A protein surface that mixes oily, aromatic side chains with arginines and lysines asks two things of a binder. It must cover the nonpolar parts closely enough to exclude water, while leaving the charges either solvated or paired. That is the problem at this site on a bacterial AraC-like DNA-binding protein.

The target sequence is: MQKNDKFNVNLERFAFLTGRSLSAFKRDFKKIFNETPNRWLIKRRLQEALFLIKEKKQRPTDIYIDLGFEDLSHFSFAFKKEFGISASSLS

The starting design, a 64-residue minibinder with two helices joined by a loop, is: MSREEIRRRIAELSEEIDRKGAEWQEKYPSQFDAIDISPEAAELFKQIWNAMVEKMYLLEELAQ

Modelled complex:
Amino acid sequence: MQKNDKFNVNLERFAFLTGRSLSAFKRDFKKIFNETPNRWLIKRRLQEALFLIKEKKQRPTDIYIDLGFEDLSHFSFAFKKEFGISASSLS
Amino acid sequence: MSREEIRRRIAELSEEIDRKGAEWQEKYPSQFDAIDISPEAAELFKQIWNAMVEKMYLLEELAQ
Repeated sequence: MQKNDKFNVNLERFAFLTGRSLSAFKRDFKKIFNETPNRWLIKRRLQEALFLIKEKKQRPTDIYIDLGFEDLSHFSFAFKKEFGISASSLS
Repeated sequence: MSREEIRRRIAELSEEIDRKGAEWQEKYPSQFDAIDISPEAAELFKQIWNAMVEKMYLLEELAQ
């Protein structure tokens, strides 16, 4: 359905603070970070998930919503794609 | 971090973002199309981005 998440609103604020249109901001971001802002933030959230599960022993079912994932299946797929192991295998 | 410490850090980040955002707009105006982004411009951009991301997470923490 319509995407009205906090991430899209925050990208526009980032662009505004740098004096750029949203598309110019995304172009500059890709030149500097070699990835899109959305992918950068997803990877950041997955690294936070890895820490919470591995070091703080929290369960994926207890954290995925707070990390901004829509459902557990999407979290589990993205986590395994990023790290090569399932989140459940670590808990 | 206490809620007071979180608020203090948010204020510090807000000041840093405003200052560095103004520096970015002065040095790299919106009509400037750089074929190469200098290391200095890239570093400033990263500092603004990282500060805004930290502020966003602290605001979420404060709202809980």

All structures and outcomes here are computed, and none has been checked by experiment. Each design is compared with its parent, the best design up to that point.

Ile48→Val, in the binder's second helix, scores level with the parent. Isoleucine only grazes target Thr18, while the smaller valine rests against target Phe14. Elsewhere, binder Trp24 and Gln25 lose hydrogen bonds to the target backbone. The gains and losses may cancel, and Ile48 stays.

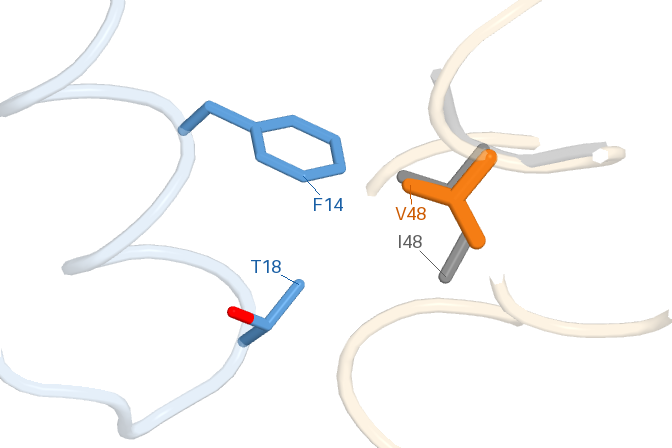
Ile48→Val beside target Phe14 and Thr18, with the old side chain gray, the new one orange and target residues blue. Throughout, dashed lines are the polar contacts of just the one model drawn; the text counts only contacts that most of the models share.

With Trp49→Phe, also in the second helix, predicted affinity falls. The tryptophan sits in a hydrophobic pocket formed by target Leu11, Phe14, Phe25, Phe29, Phe33, Trp40 and Leu41. Phenylalanine keeps the aromatic neighbors and adds target Phe7, but no longer reaches either leucine. A single ring is probably too small to fill the space.

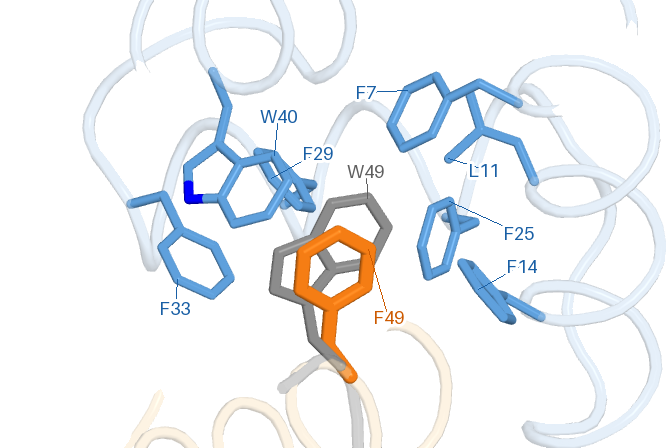
Trp49→Phe among target Phe7, Leu11, Phe14, Phe25, Phe29, Phe33 and Trp40.

One helical turn away, Phe45→His scores below the parent. Phenylalanine lies against target Phe25, Phe29, Ile32 and Phe33. Histidine keeps only Phe33, and the binder docks differently. Its polar ring is likely a poor match for a patch with so little to offer in hydrogen bonds.

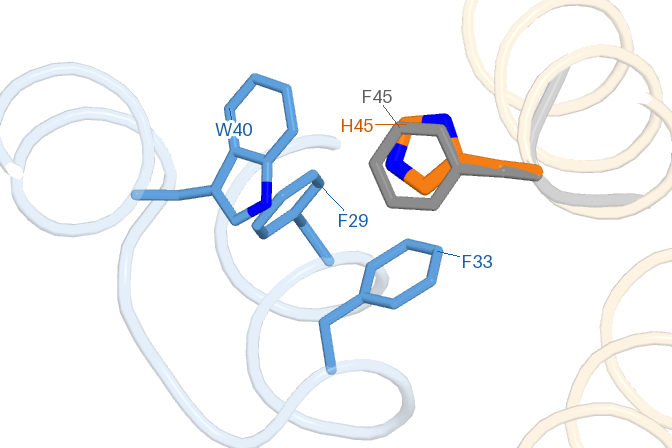
Phe45→His near target Phe29, Phe33 and Trp40, with the old binder laid onto the new pose.

The predicted effect of Asp36→Glu, in the binder's loop, is positive. The mutation keeps the negative charge and lengthens the side chain by one carbon. Neither residue touches the target consistently, so the contacts do not explain the gain. This design becomes the parent.

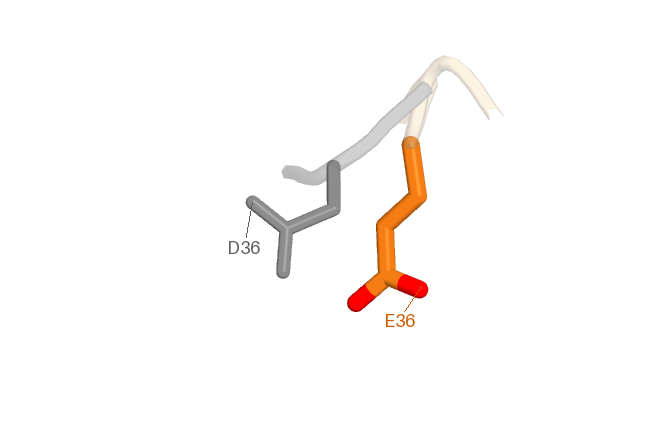
Asp36→Glu, with no target residue close enough to be drawn.

Asp33→Asn, in the same loop, makes the modelled interface deteriorate sharply. Binder Asp33 forms a salt bridge with target Arg27 in the starting design, but has no steady contact in the current parent. Asparagine has none either, although binder Ile35 gains a backbone hydrogen bond to target Lys31. The charge may matter for loop shape or longer-range attraction, but the contacts leave the cause open.

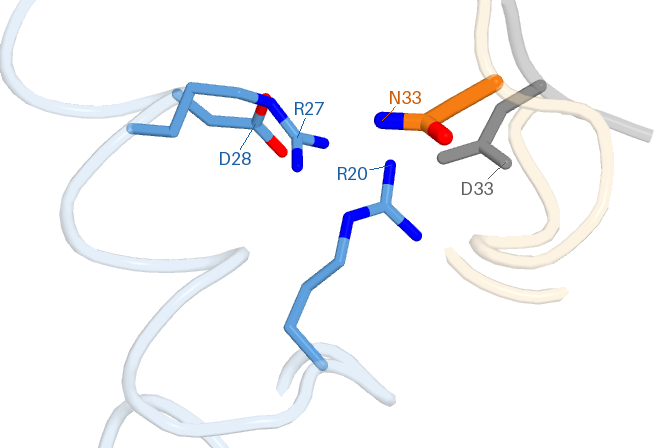
Asp33→Asn near target Arg20, Arg27 and Asp28.

Gly21→Lys/Tyr28→Leu/Ala42→Tyr scores far below the parent. In the parent, Gly21 of the first helix skims target Leu17, the backbone of loop residue Tyr28 hydrogen-bonds to target Arg20, and Ala42 of the second helix meets target Ile32. The variant has no reliable docking arrangement. Larger side chains at 21 and 42 could crowd the interface, but no single mutation can be blamed.

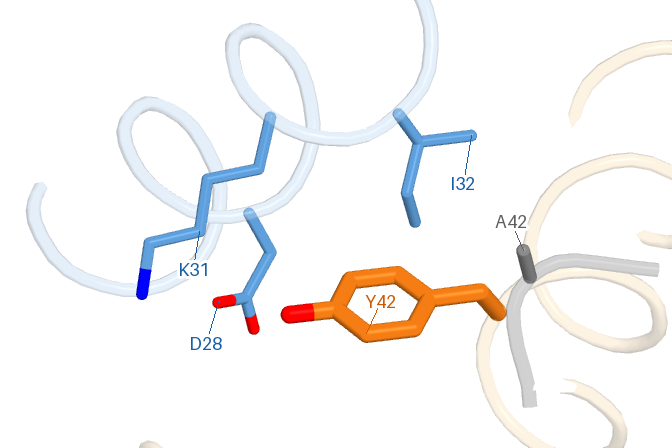
Ala42→Tyr near target Asp28, Lys31 and Ile32, with the variant laid onto the earlier design's pose.

Ala42→Trp on its own is expected to hurt. Where alanine fits against target Ile32, tryptophan ends up beside target Phe7 and Arg44, with the binder in a different pose. The likely reading is that the original arrangement has too little room here for a large ring.

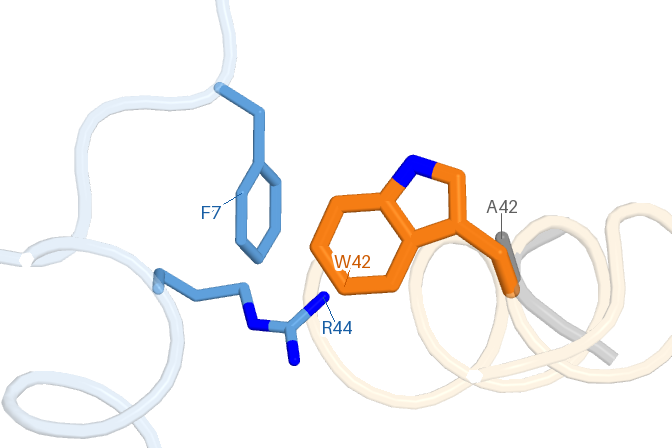
Ala42→Trp with target Phe7 and Arg44, the old binder laid onto the new pose.

Predicted affinity falls steeply with Tyr28→Asp/Lys46→Leu/Trp49→Ile. Binder position 28 loses its backbone bond to target Arg20, and Leu46 gives up the lysine's packing against target Ile32 and Phe33. Ile49 touches only Phe29 in the target's pocket. The pose shifts, and the first helix loses contacts too. An underfilled pocket would agree with the Trp49→Phe result, though all three mutations may contribute.

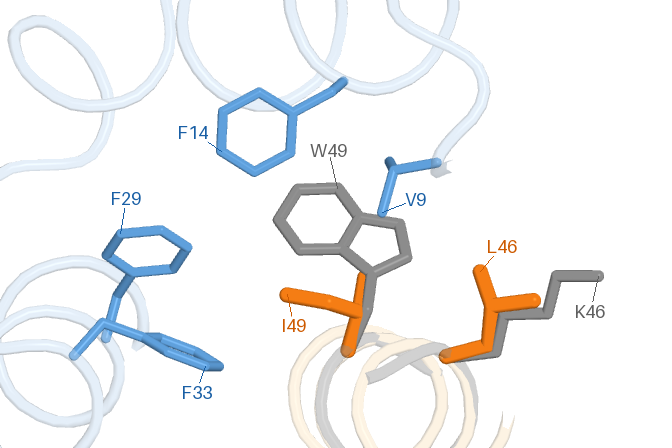
Trp49→Ile and Lys46→Leu near target Val9, Phe14, Phe29 and Phe33, with the old binder laid onto the new pose.

For Asp33→Gly/Phe45→Trp/Asn50→Leu, the predicted effect is strongly negative. Yet binder Trp45 keeps most of phenylalanine's neighbors, Leu50 in the second helix settles against target Trp40, and Gly33 brushes target Arg27. Little in these contacts accounts for the drop. Losing binder Asp33 is a plausible cause, given its earlier result, but this design cannot separate that from the other mutations.

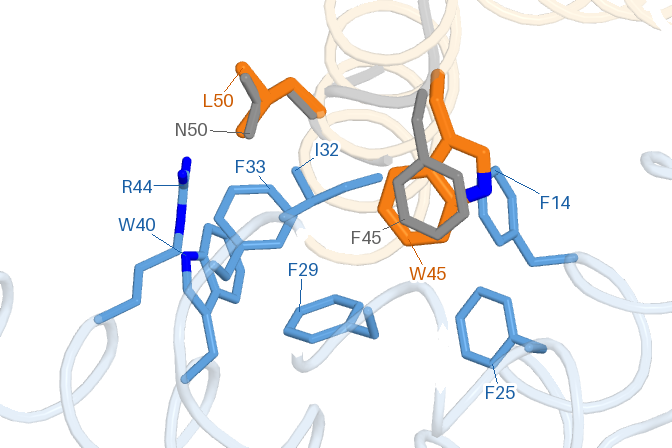
Phe45→Trp and Asn50→Leu among target Phe14, Phe25, Phe29, Ile32, Phe33, Trp40 and Arg44.

The modelled interface improves with Trp24→Phe/Tyr28→Phe/Met56→Ala. In the first helix, Phe24 still covers target Thr18 and Arg20, without tryptophan's hydrogen bond to the Thr18 backbone. Binder Phe28 keeps its bond to Arg20, which uses the main chain and needs no hydroxyl. In the second helix, Ala56 only grazes target Asn8 and Val9, where methionine packed against Val9.

Binder Met52 now reaches that valine, and binder Gln25 adds a hydrogen bond to the backbone of target Phe16. Smaller side chains may let these neighbors settle closer, but the credit belongs to the set. All three mutations pass into the new parent.

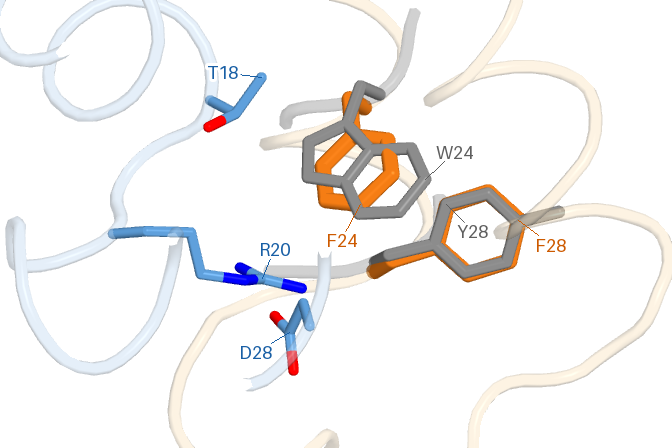
Trp24→Phe and Tyr28→Phe near target Thr18, Arg20 and Asp28.

Glu60→Gln, near the end of the second helix, leaves predicted affinity essentially unchanged. Glutamate lies against target Lys6 and forms a salt bridge with target Arg45. Glutamine trades the bridge for contact with target Phe7 and a hydrogen bond to the backbone of target Asp66, while binder Tyr57 loses touch with target Arg44 and Arg45. The bridge appears replaceable, and the parent stands.

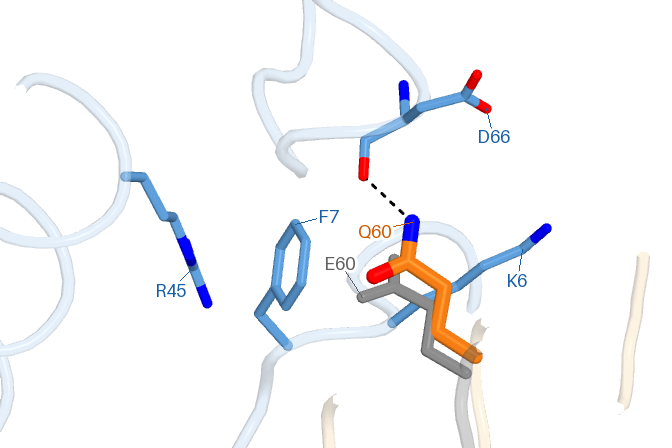
Glu60→Gln with target Lys6, Phe7, Arg45 and Asp66.

Asp18→Glu/Ile37→Tyr/Tyr57→His scores about the same as the parent. In the first helix, Glu18 preserves the salt bridge to target Arg13. In the loop, Tyr37 hydrogen-bonds to target Asp28 but gives up isoleucine's contacts with target Lys31 and Ile32. His57 loses the tyrosine's hold on target Arg44, Arg45 and Glu48. These mutations may be individually harmless or may offset one another, and none is kept.

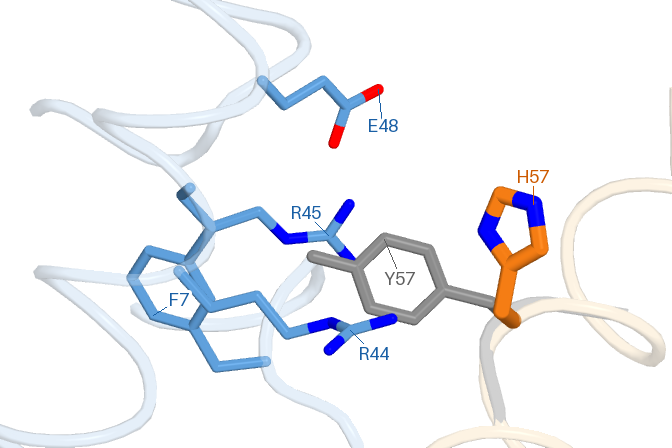
Tyr57→His near target Phe7, Arg44, Arg45 and Glu48.

Gln25→Thr/Trp49→Arg/Ala56→Phe is expected to hurt badly. No dependable pose emerges, so only the parent's contacts can guide interpretation. Threonine is probably too short to copy the bonds from binder Gln25 to the backbone of target Phe16 and Leu17, and phenylalanine adds bulk near target Val9. Arginine would put a charge into the hydrophobic pocket, an obvious suspect, though it is not tested alone.

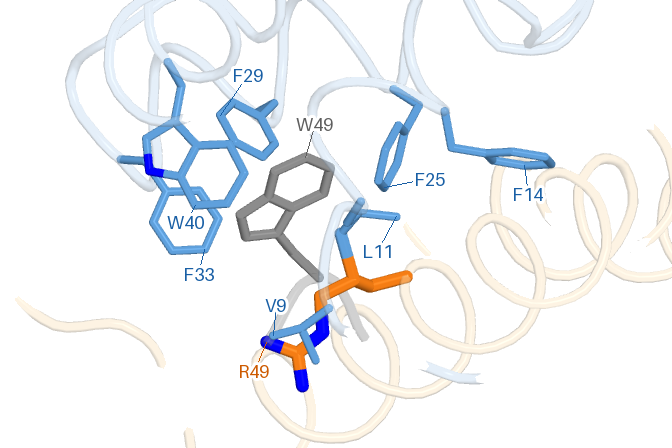
Trp49→Arg with target Val9, Leu11, Phe14, Phe25, Phe29, Phe33 and Trp40.

The predicted effect of Tyr57→Glu is neutral. Tyrosine's packing against target Arg44, Arg45 and Glu48, along with its hydrogen bond to Glu48, gives way to a salt bridge with Arg44. Binder Val53 also picks up that arginine. This charged edge seems to accept an acid as readily as a ring, and the parent is retained.

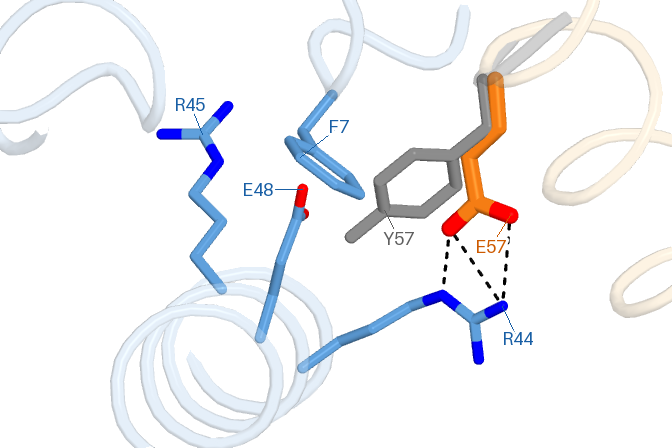
Tyr57→Glu beside target Phe7, Arg44, Arg45 and Glu48.

With Gly21→Trp/Asp33→Asn/Met52→Leu, the modelled interface deteriorates severely. The binder finds no convincing placement. Tryptophan adds bulk where glycine skirts target Leu17 and Thr18, and branched leucine replaces a flexible methionine lying against target Val9, Arg13 and Phe14. Because Asp33→Asn alone was already very costly in an earlier parent, this result says little about the other two mutations.

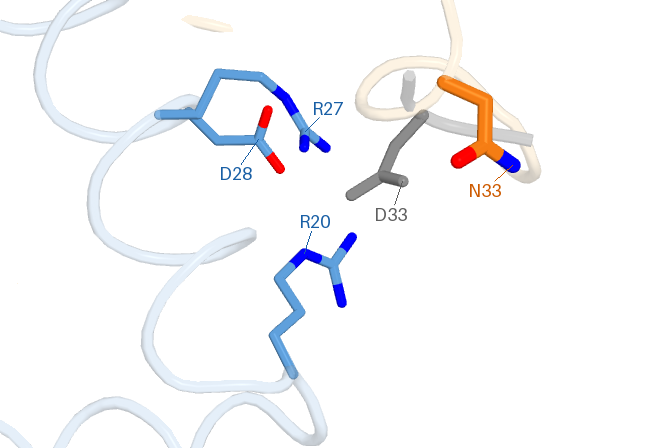
Asp33→Asn with target Arg20, Arg27 and Asp28.

Tyr57→Phe is expected neither to help nor to hurt. Removing the hydroxyl removes the hydrogen bond to target Glu48, and the ring now rests only on target Arg44. Together with the glutamate result, this suggests that the bond contributes little, perhaps because water can stand in for it. Tyr57 remains.

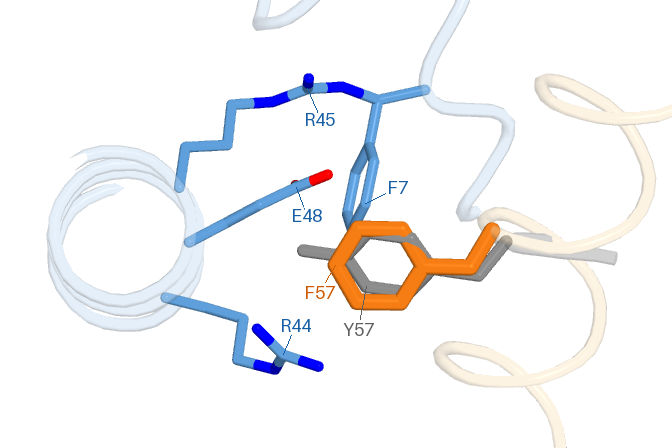
Tyr57→Phe next to target Phe7, Arg44, Arg45 and Glu48.

Predicted affinity falls with Ile17→Leu/Ser30→Ala/Phe45→Leu. In the first helix, the new leucine makes firmer contact with target Leu17, while Ala30 in the loop loosens contact with target Arg20. Binder Leu45 touches target Phe14, Thr18 and Ile32 but loses Phe25, Asp28, Phe29 and Phe33. The salt bridge from binder Asp18 to target Arg13 also disappears. Lost aromatic packing is a reasonable explanation, although the mutations are not tested separately.

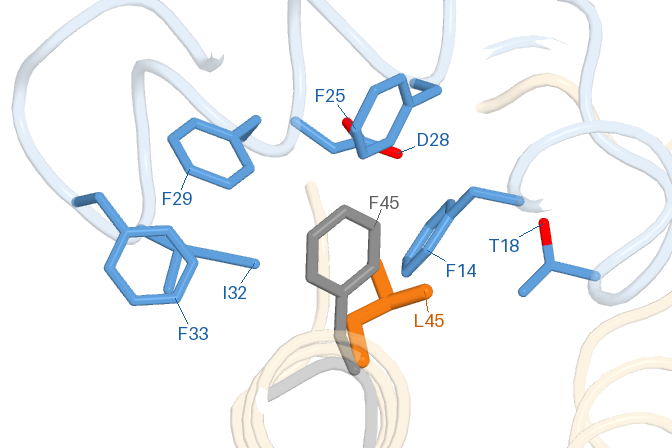
Phe45→Leu among target Phe14, Thr18, Phe25, Asp28, Phe29, Ile32 and Phe33.

Glu60→Ser scores above the parent. Serine stays against target Lys6 and drops the salt bridge to target Arg45. Binder Glu61 now pairs with Lys6 and binder Val53 reaches target Phe7, while binder Tyr57 loses its contacts with target Arg44 and Arg45 and its bond to Glu48. Glutamine also removed the charge, without benefit, so serine's small size may be what lets this end of the helix resettle. The mutation is kept.

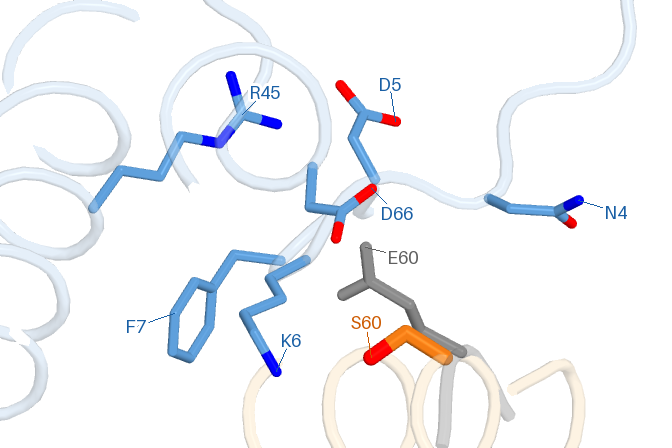
Glu60→Ser near target Asn4, Asp5, Lys6, Phe7, Arg45 and Asp66.

That design is the best overall, combining Trp24→Phe/Tyr28→Phe/Asp36→Glu/Met56→Ala/Glu60→Ser. It scores far above the starting design and has a confidently predicted interface.

Its sequence is: MSREEIRRRIAELSEEIDRKGAEFQEKFPSQFDAIEISPEAAELFKQIWNAMVEKAYLLSELAQ

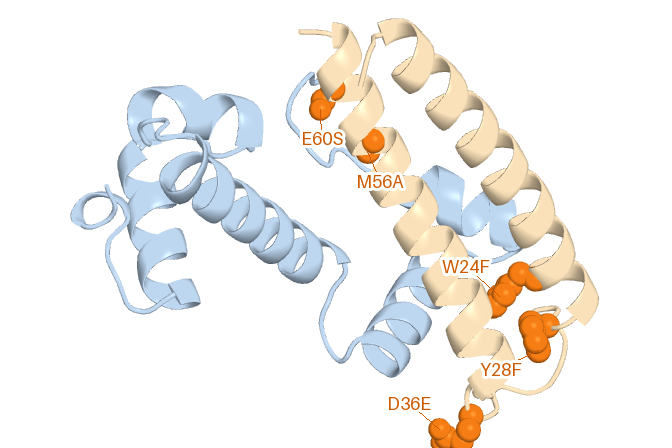
The final complex, with the target pale blue, the binder pale orange and side chains that differ from the start as orange spheres.

For this target, the predictions favor a hydrophobic center built on two binder aromatics. Trp49 fills the pocket lined by target Leu11, Phe14, Phe25, Phe29, Phe33, Trp40 and Leu41, and Phe45 covers the adjoining patch out to target Ile32. Every design that replaces either scores lower, so smaller, polar or charged substitutes are best avoided.

Around that center, the favored binder has Gln25 bonding to the backbone of target Phe16 and Leu17, Phe24 and the main chain of Phe28 meeting target Arg20, and an acid at 18 facing target Arg13. Its loop keeps Asp33 and carries Glu36, preferences that direct contacts do not explain.

Small side chains are favored at binder positions 42 and 60, and tentatively at 21 and 56, which were changed only in combinations. Position 57 tolerates either a ring or an acid. The predictions give little reason to chase polar contacts with target Arg44, Arg45 and Glu48, and more reason to keep the aromatic pocket filled and the residues around it uncrowded.